Client: The target is a phosphopantetheine-binding protein from Streptomyces: MINASPVNHEPEQGVVMSQASAESSALERLLEVISDTLEMEVKDGSVSFLGLGGDSLAAIIVAETLREEGLIVEIGDIFSDMPLERVATALQAP

The starting nanobody, numbered sequentially along its chain, is: QVQLVESGGGLVQAGGSLRLSCAASGRTFDIDFMGWFRQAPGKEREFVAAIYADGPRAYYADSVKGRFTISRDNAKNTVYLQMNSLKPEDTAVYYCAAFEIPRTSSGSLSATYYWGQGTQVTVSS

Here is the predicted structure of the unmutated complex.
């Protein structure tokens, strides 16, 4: 069917996001930034940054990368044994 | 307590190269990392590259990977940013930064940043 727009033809998926979807999206972004910084695949938010072997410079870089996107988090929240899913809730604080 | 002196900025044509230098002086023994950030007009400051004070481990922003290389002369407390294949979107004020991690038994992490004055890099088409 030629009316099927490409990947941009499903706008409601992104438009109907709820608070739960926004929190899930924040966790997804955090995991992507950490995965890129540590050069590993991280899919599980129940682990911590220290549990992944992250170091202090990597934590700083993650925090700075998120800040560029308008997501604010304390470096100490990242560089800790806090589960990443809990760190992600701090990203949505004002 | 720490002074950072940048050099090497200037005007360069797209596709060209430029090498930035940053020398740290003062109380440099507590510096854990050094790196580069940049800020284009109307944009937020963004991370470019950083390197450990005592090792070769370096990190790069995705936008510069493969084109920029950070290096350090440990004896001189100096870092360099070799910028190759420059693009107009690399135009910015480039700031050297040094990071001090307070020594504490609590394990809490807080970084102190020291900043240079910035050096302009302009890439023309």
């Amino acid at each position: 069917m030629i009316n099927a727009s490409p990947v941009n033809h499903e706008p409601e998926q992104g438009v109907v996001m709820s608070q739960a979807s926004a929190e899930s999206s924040a966790l997804e972004r955090l995991l992507e930034v950490i995965s890129d910084t540590l050069e590993m695949e991280v899919k599980d938010g129940s682990v911590s940054f220290l549990g992944l072997g992250g170091d202090s410079l990597a934590a700083i870089i993650v925090a700075e990368t998120l800040r560029e996107e308008g997501l604010i988090v304390e470096i100490g929240d990242i560089f800790s044994d806090m589960p990443l899913e809990r760190v992600a809730t701090a990203l949505q604080a004002p | 307590q720490v002074q950072l002196v940048e050099s090497g900025g200037g005007l360069v044509q797209a596709g060209g190269s430029l090498r930035l230098s940053c020398a740290a002086s003062g109380r440099t023994f507590d510096i854990d990392f050094m790196g580069w950030f940049r800020q284009a007009p109307g944009k937020e400051r963004e991370f470019v590259a950083a390197i450990y004070a005592d090792g070769p481990r370096a990190y790069y922003a995705d936008s510069v990977k493969g084109r920029f290389t950070i290096s350090r002369d440990n004896a001189k407390n100096t870092v360099y940013l070799q910028m190759n294949s420059l693009k107009p979107e690399d135009t910015a004020v480039y700031y050297c930064a040094a990071f001090e991690i307070p020594r504490t038994s609590s394990g809490s992490l807080s970084a102190t940043y020291y900043w240079g004055q910035g050096t302009q890099v302009t890439v023309s088409s």

Consultant: All structures and binding effects here are predictions that only experiments could confirm.

Client: For the first trial, I'm deciding whether to order the nanobody's R57M/Y59F/F99R/Y113R variant. Does it bind better or worse than the starting reference?

Consultant: Much worse; predicted binding drops sharply. In the reference, binder Y59 and Y113 hydrogen-bond to target D55 and E64, F99 rests on target I60, and R57 grazes D55. The variant has no reliable placement. Losing the Y59 hydroxyl and putting a charge beside I60 could both hurt, but no mutation can be singled out.

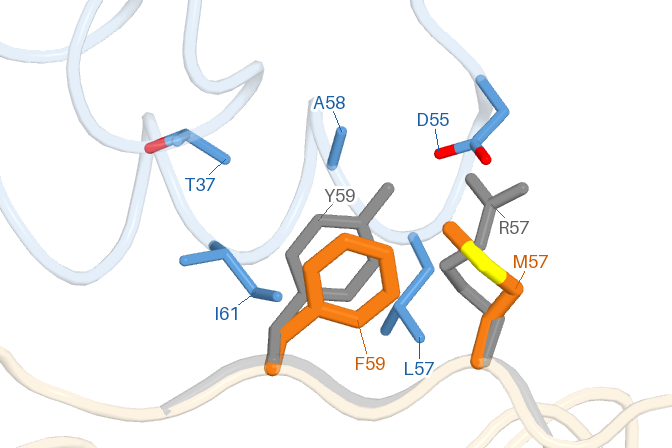
Y59F and R57M overlaid on the reference pose near target T37, D55, L57 and I61, with old side chains gray, new ones orange and target residues blue. Dashes in these pictures mark polar contacts in a single prediction; the discussion ignores those that don't recur across predictions.

Client: Is F33L/F99W/Y113D worth pursuing for binding?

Consultant: No, it is predicted to bind far worse, with no dependable pose. Binder F33 normally covers target S56, L57 and I60, and F99 also meets I60, so both mutations reshape that packing. Y113D swaps a hydrogen-bond donor for an acid that target E64 may repel.

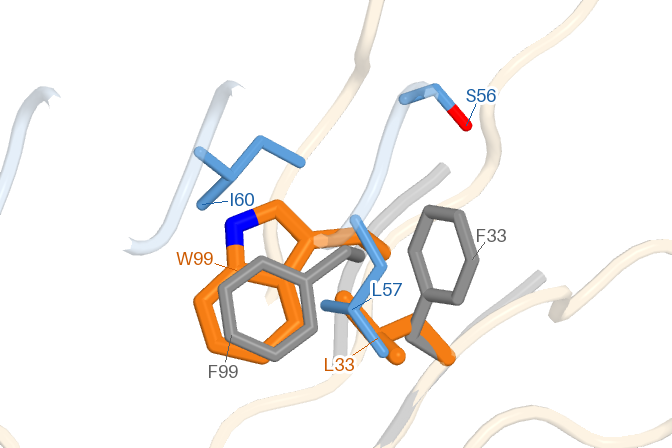
F33L and F99W superimposed on the reference pose beside target S56, L57 and I60.

Client: Is it correct to say that A111G outperforms the reference?

Consultant: No, it underperforms badly in the predictions. The binder's A111 methyl sits against target I60, and with glycine no convincing complex forms. Glycine removes that contact and makes the CDR3 loop more flexible, either of which could be costly.

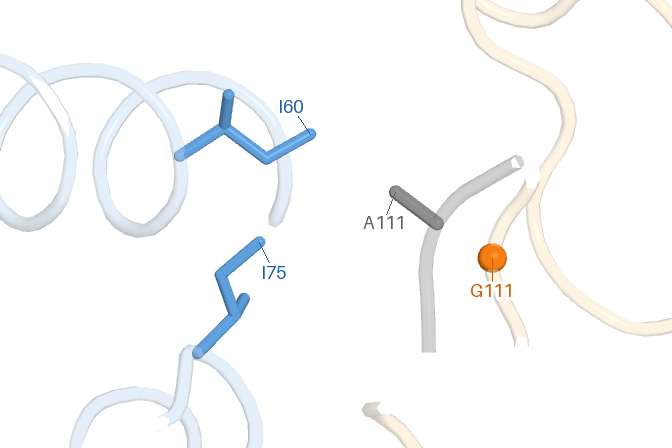
A111G overlaid on the reference pose near target I60 and I75.

Client: Does I51P improve complementarity at the interface?

Consultant: No, modelled binding worsens greatly, and the pose becomes uncertain. Binder I51 only brushes target L57, so direct contact explains little. Proline lacks a backbone NH and may distort the strand carrying neighbors A50 and Y52, which both lie against L57.

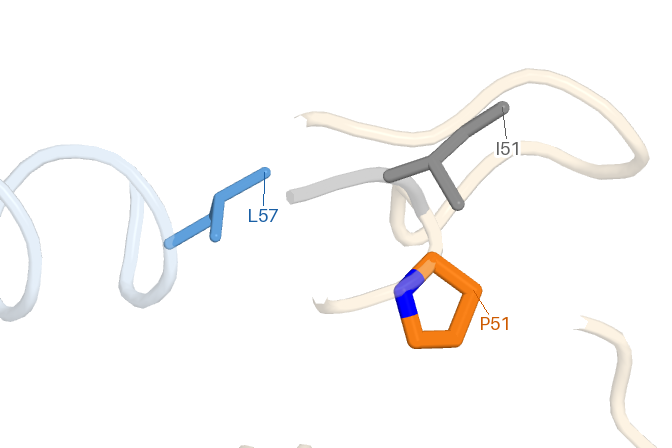
I51P beside target L57.

Client: If I order F99I, should I expect better or worse binding?

Consultant: Better; predicted binding improves, and this becomes the reference. Both phenylalanine and isoleucine at this CDR3 position lean on target I60. Since the partner is unchanged, my inference is that a smaller, branched hydrocarbon fits there more comfortably than a flat ring.

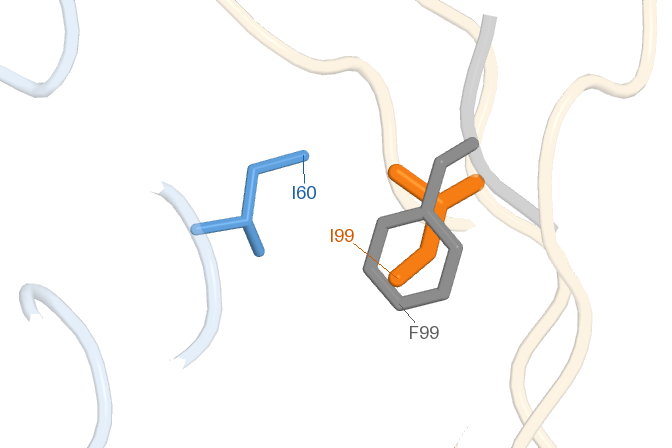
F99I against target I60.

Client: With F99I carried forward, is I51L/Y52D/Y59F worth pursuing?

Consultant: No, computed binding is far worse, with no trustworthy pose. In the binder's CDR2, Y52 and Y59 both hydrogen-bond to target D55 and pack against target L57. This trial removes both hydroxyls and puts an acid near D55, a plausible penalty, though the effects are not separated from I51L.

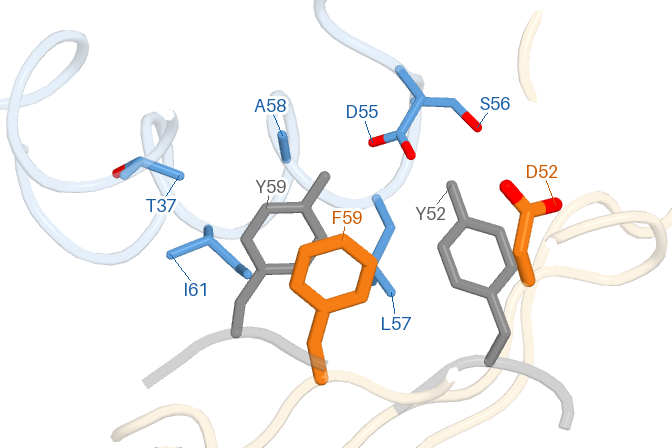
Y59F and Y52D with target T37, D55, S56, L57, A58 and I61.

Client: Would it be fair to say that I99Y outperforms the reference?

Consultant: No, it is predicted to underperform by a wide margin. Binder I99 nestles against target I60, whereas the tyrosine variant finds no settled position. Restoring a ring and adding a polar hydroxyl probably suits this hydrophobic spot poorly.

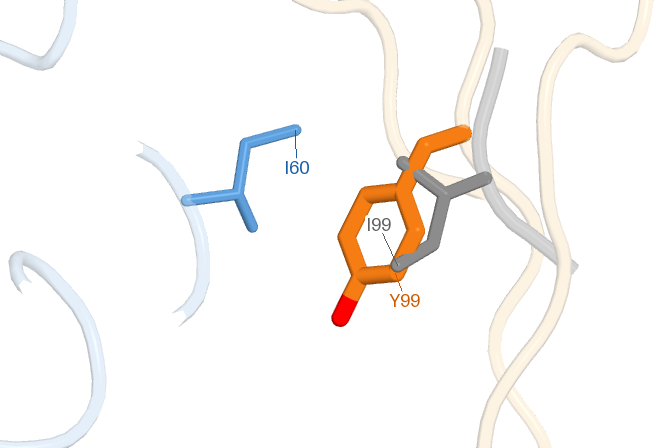
I99Y next to target I60.

Client: Does F33A/Y52Q/Y59R/Y113F improve the fit?

Consultant: No, predicted binding worsens greatly. Binder A33 keeps only a faint touch on target L57, and F113 cannot hydrogen-bond to target E64. Q52 still bonds to target D55, while R59 bonds to the target's T37 backbone instead of D55 and leaves A58. Binder E46 also loses its packing on target E68, and K65 its bond to the target's D36 backbone. The combined thinning of the interface is the likely cause.

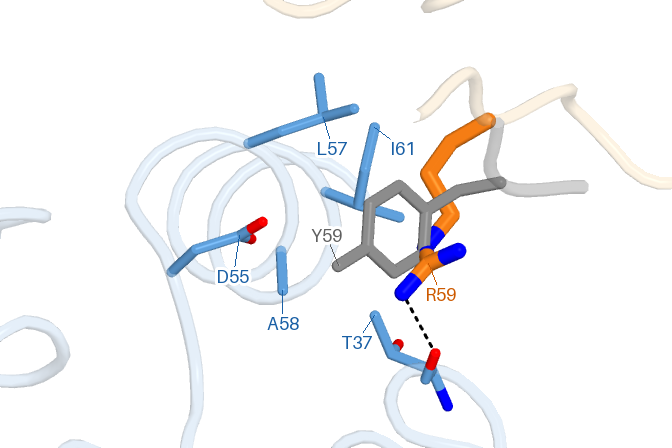
Y59R among target T37, D55, L57, A58 and I61.

Client: I'm considering L109K. Does it bind better or worse than the reference?

Consultant: Worse; modelled binding drops. In CDR3, L109 packs against target I75 and F79. Lysine instead lies along target E74 and G76, makes backbone hydrogen bonds with I75 and G76, and forms a salt bridge with D77. Elsewhere, binder S110 gains a bond to E74, while Y59 leaves target T37. The new polar contacts apparently do not repay the lost hydrophobic packing.

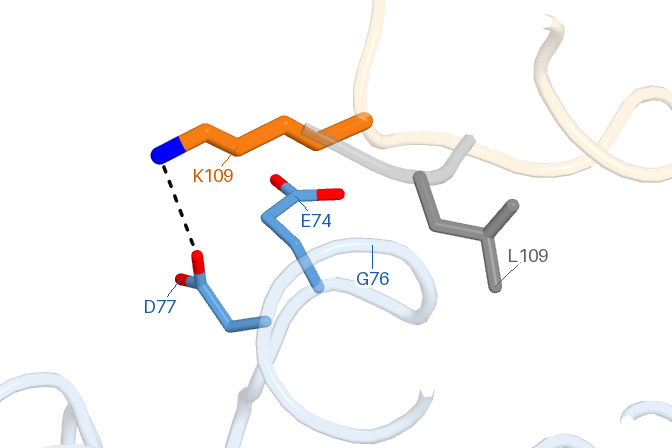
L109K near target E74, G76 and D77, with the old binder laid onto the new pose.

Client: Is Y59E worth pursuing?

Consultant: No, it is expected to bind far worse, and it cannot be placed reliably. Binder Y59 spans target T37, L57, A58 and I61 while hydrogen-bonding to D55. Glutamate gives up that broad ring surface and probably adds repulsion from D55.

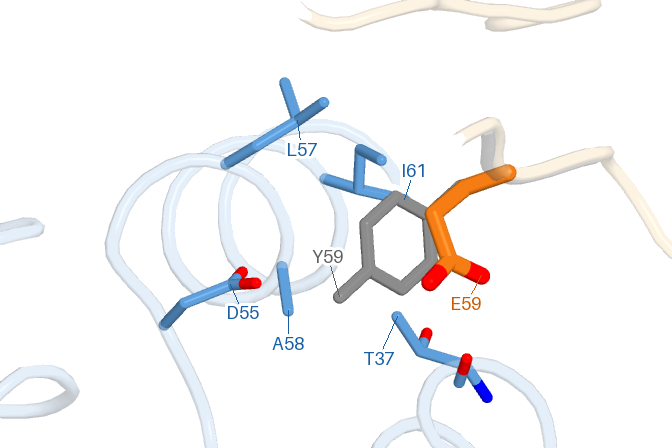
Y59E superimposed on the reference pose with target T37, D55, L57, A58 and I61.

Client: Is it correct that L109R outperforms the reference?

Consultant: No, it underperforms in the predictions. The binder's arginine contacts target G76 and pairs with D77, but abandons leucine's packing on I75 and F79. As with lysine, a salt bridge seems a poor trade for covering this nonpolar patch.

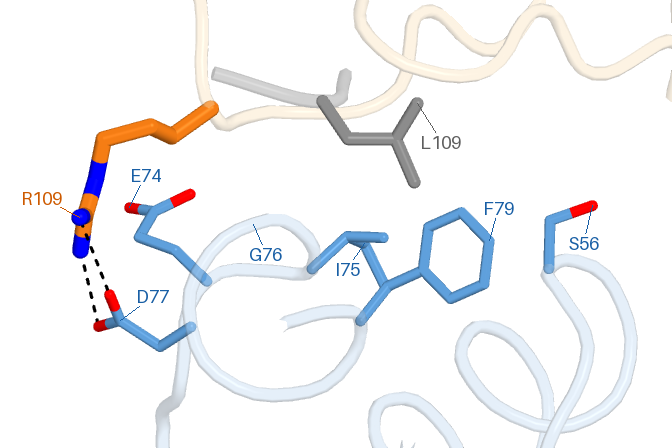
L109R with target S56, E74, I75, G76, D77 and F79.

Client: Does I99F/S108G/L109I improve complementarity?

Consultant: No, computed binding is much worse. Binder F99 still meets target I60, but it undoes the earlier gain. I109 only skims target I75 and G76 and loses F79. Position 108 makes no lasting contact either way, though glycine might loosen the loop. Each mutation's share is unclear.

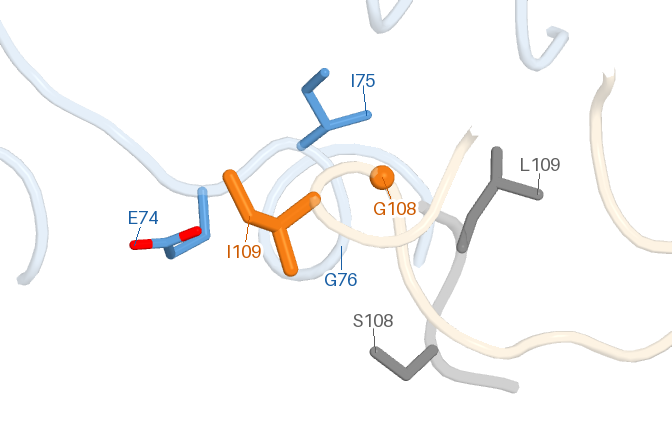
L109I and S108G near target E74, I75 and G76, with the old binder overlaid on the new pose.

Client: Before I order I51V/Y52F/I99T, does it bind better or worse?

Consultant: Far worse; predicted binding falls, and no clear pose remains. Y52F removes the hydroxyl that bonds to target D55, and I99T offers target I60 a smaller, more polar partner. Both look likelier causes than I51V, at a position that hardly reaches the target, but this trial does not distinguish them.

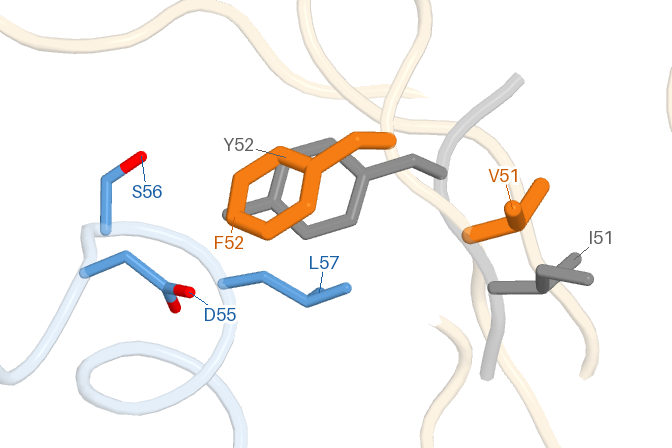
Y52F and I51V beside target D55, S56 and L57.

Client: Is F33H/P102R/L109V worth pursuing?

Consultant: Yes, it is predicted to bind better and becomes the reference. In CDR1, H33 keeps the packing on target L57, gives up I60 and hydrogen-bonds to S56, as a polar ring can. V109 retains target F79 and gains a backbone hydrogen bond with G76. Position 102 has no stable contact before or after. Binder I101 also settles against S56, while Y59 loses its bond to target D55. The credit belongs to the combination.

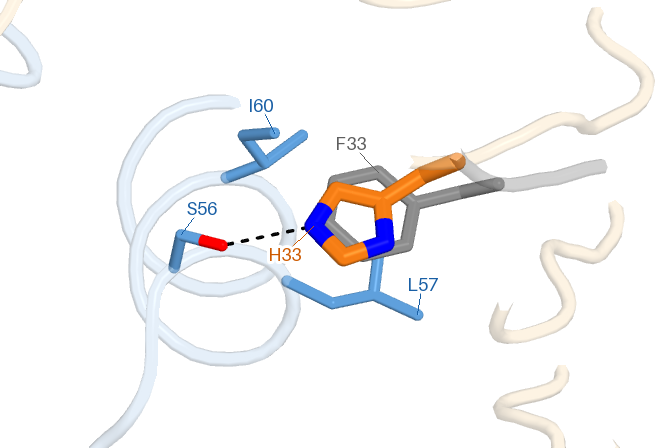
F33H with target S56, L57 and I60.

Client: Can I say that A53W/I101L/R103Y/T112L outperforms this new reference?

Consultant: Yes, it does in the predictions, and these mutations carry forward. Their own contacts do not explain why: binder positions 53 and 112 stay off the target, 103 still just grazes target F79, and L101 only brushes target S56 and I60. The benefit may be indirect, since binder Y59 regains its bond to target D55 and K65 forms a salt bridge with target E39.

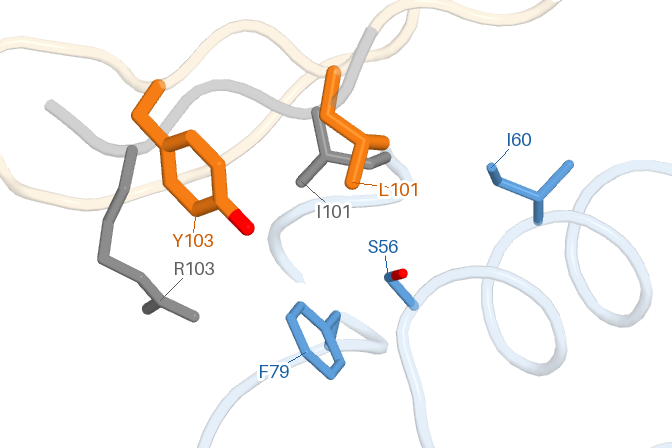
I101L and R103Y near target S56, I60 and F79.

Client: Does G55R improve complementarity?

Consultant: No, predicted binding is about the same, so the reference stays. Neither glycine nor arginine at this CDR2 position makes a lasting target contact, so the added charge apparently finds no partner.

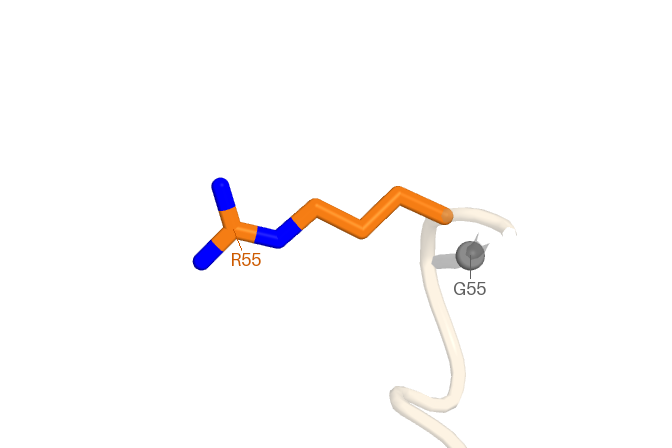
G55R, with no target residue close enough to be drawn.

Client: Which design is best overall?

Consultant: The one carrying F33H/A53W/F99I/I101L/P102R/R103Y/L109V/T112L. It is predicted to bind far better than the start, with a confidently modelled interface.

Its sequence is: QVQLVESGGGLVQAGGSLRLSCAASGRTFDIDHMGWFRQAPGKEREFVAAIYWDGPRAYYADSVKGRFTISRDNAKNTVYLQMNSLKPEDTAVYYCAAIELRYTSSGSVSALYYWGQGTQVTVSS

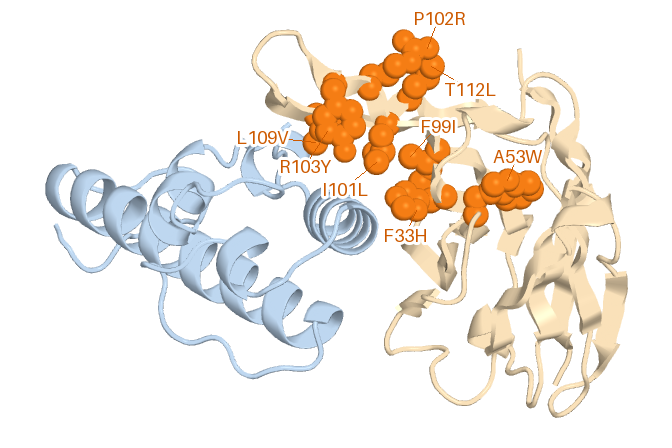
The whole final complex, with the target pale blue, the binder pale orange and side chains that differ from the start as orange spheres.

Client: What does this target want from a binder?

Consultant: The predictions favor close hydrophobic cover of the target helix bearing L57, I60 and I61, with polar partners around it. Binder Y52 and Y59 supply both, with rings against L57 and hydroxyls for target D55. Against I60, isoleucine at binder 99 beats phenylalanine or tyrosine, and alanine at 111 beats glycine. At 109 they favor a nonpolar residue that reaches target I75 and F79. Valine does so in the best design, though it and H33, which bonds to target S56, are supported only in combination.

The binder's framework contributes too, although no trial varies it. F47 covers target I61, F37 and R45 join CDR3's Y113 around target E64, and E44 and K65 form salt bridges with target R67 and E39.

The predictions argue against an acid at binder 59, proline at 51 and a long positive side chain at 109, even when it gains a salt bridge. Every combination that replaces Y52 or Y113 also fares badly, so those tyrosines look worth keeping.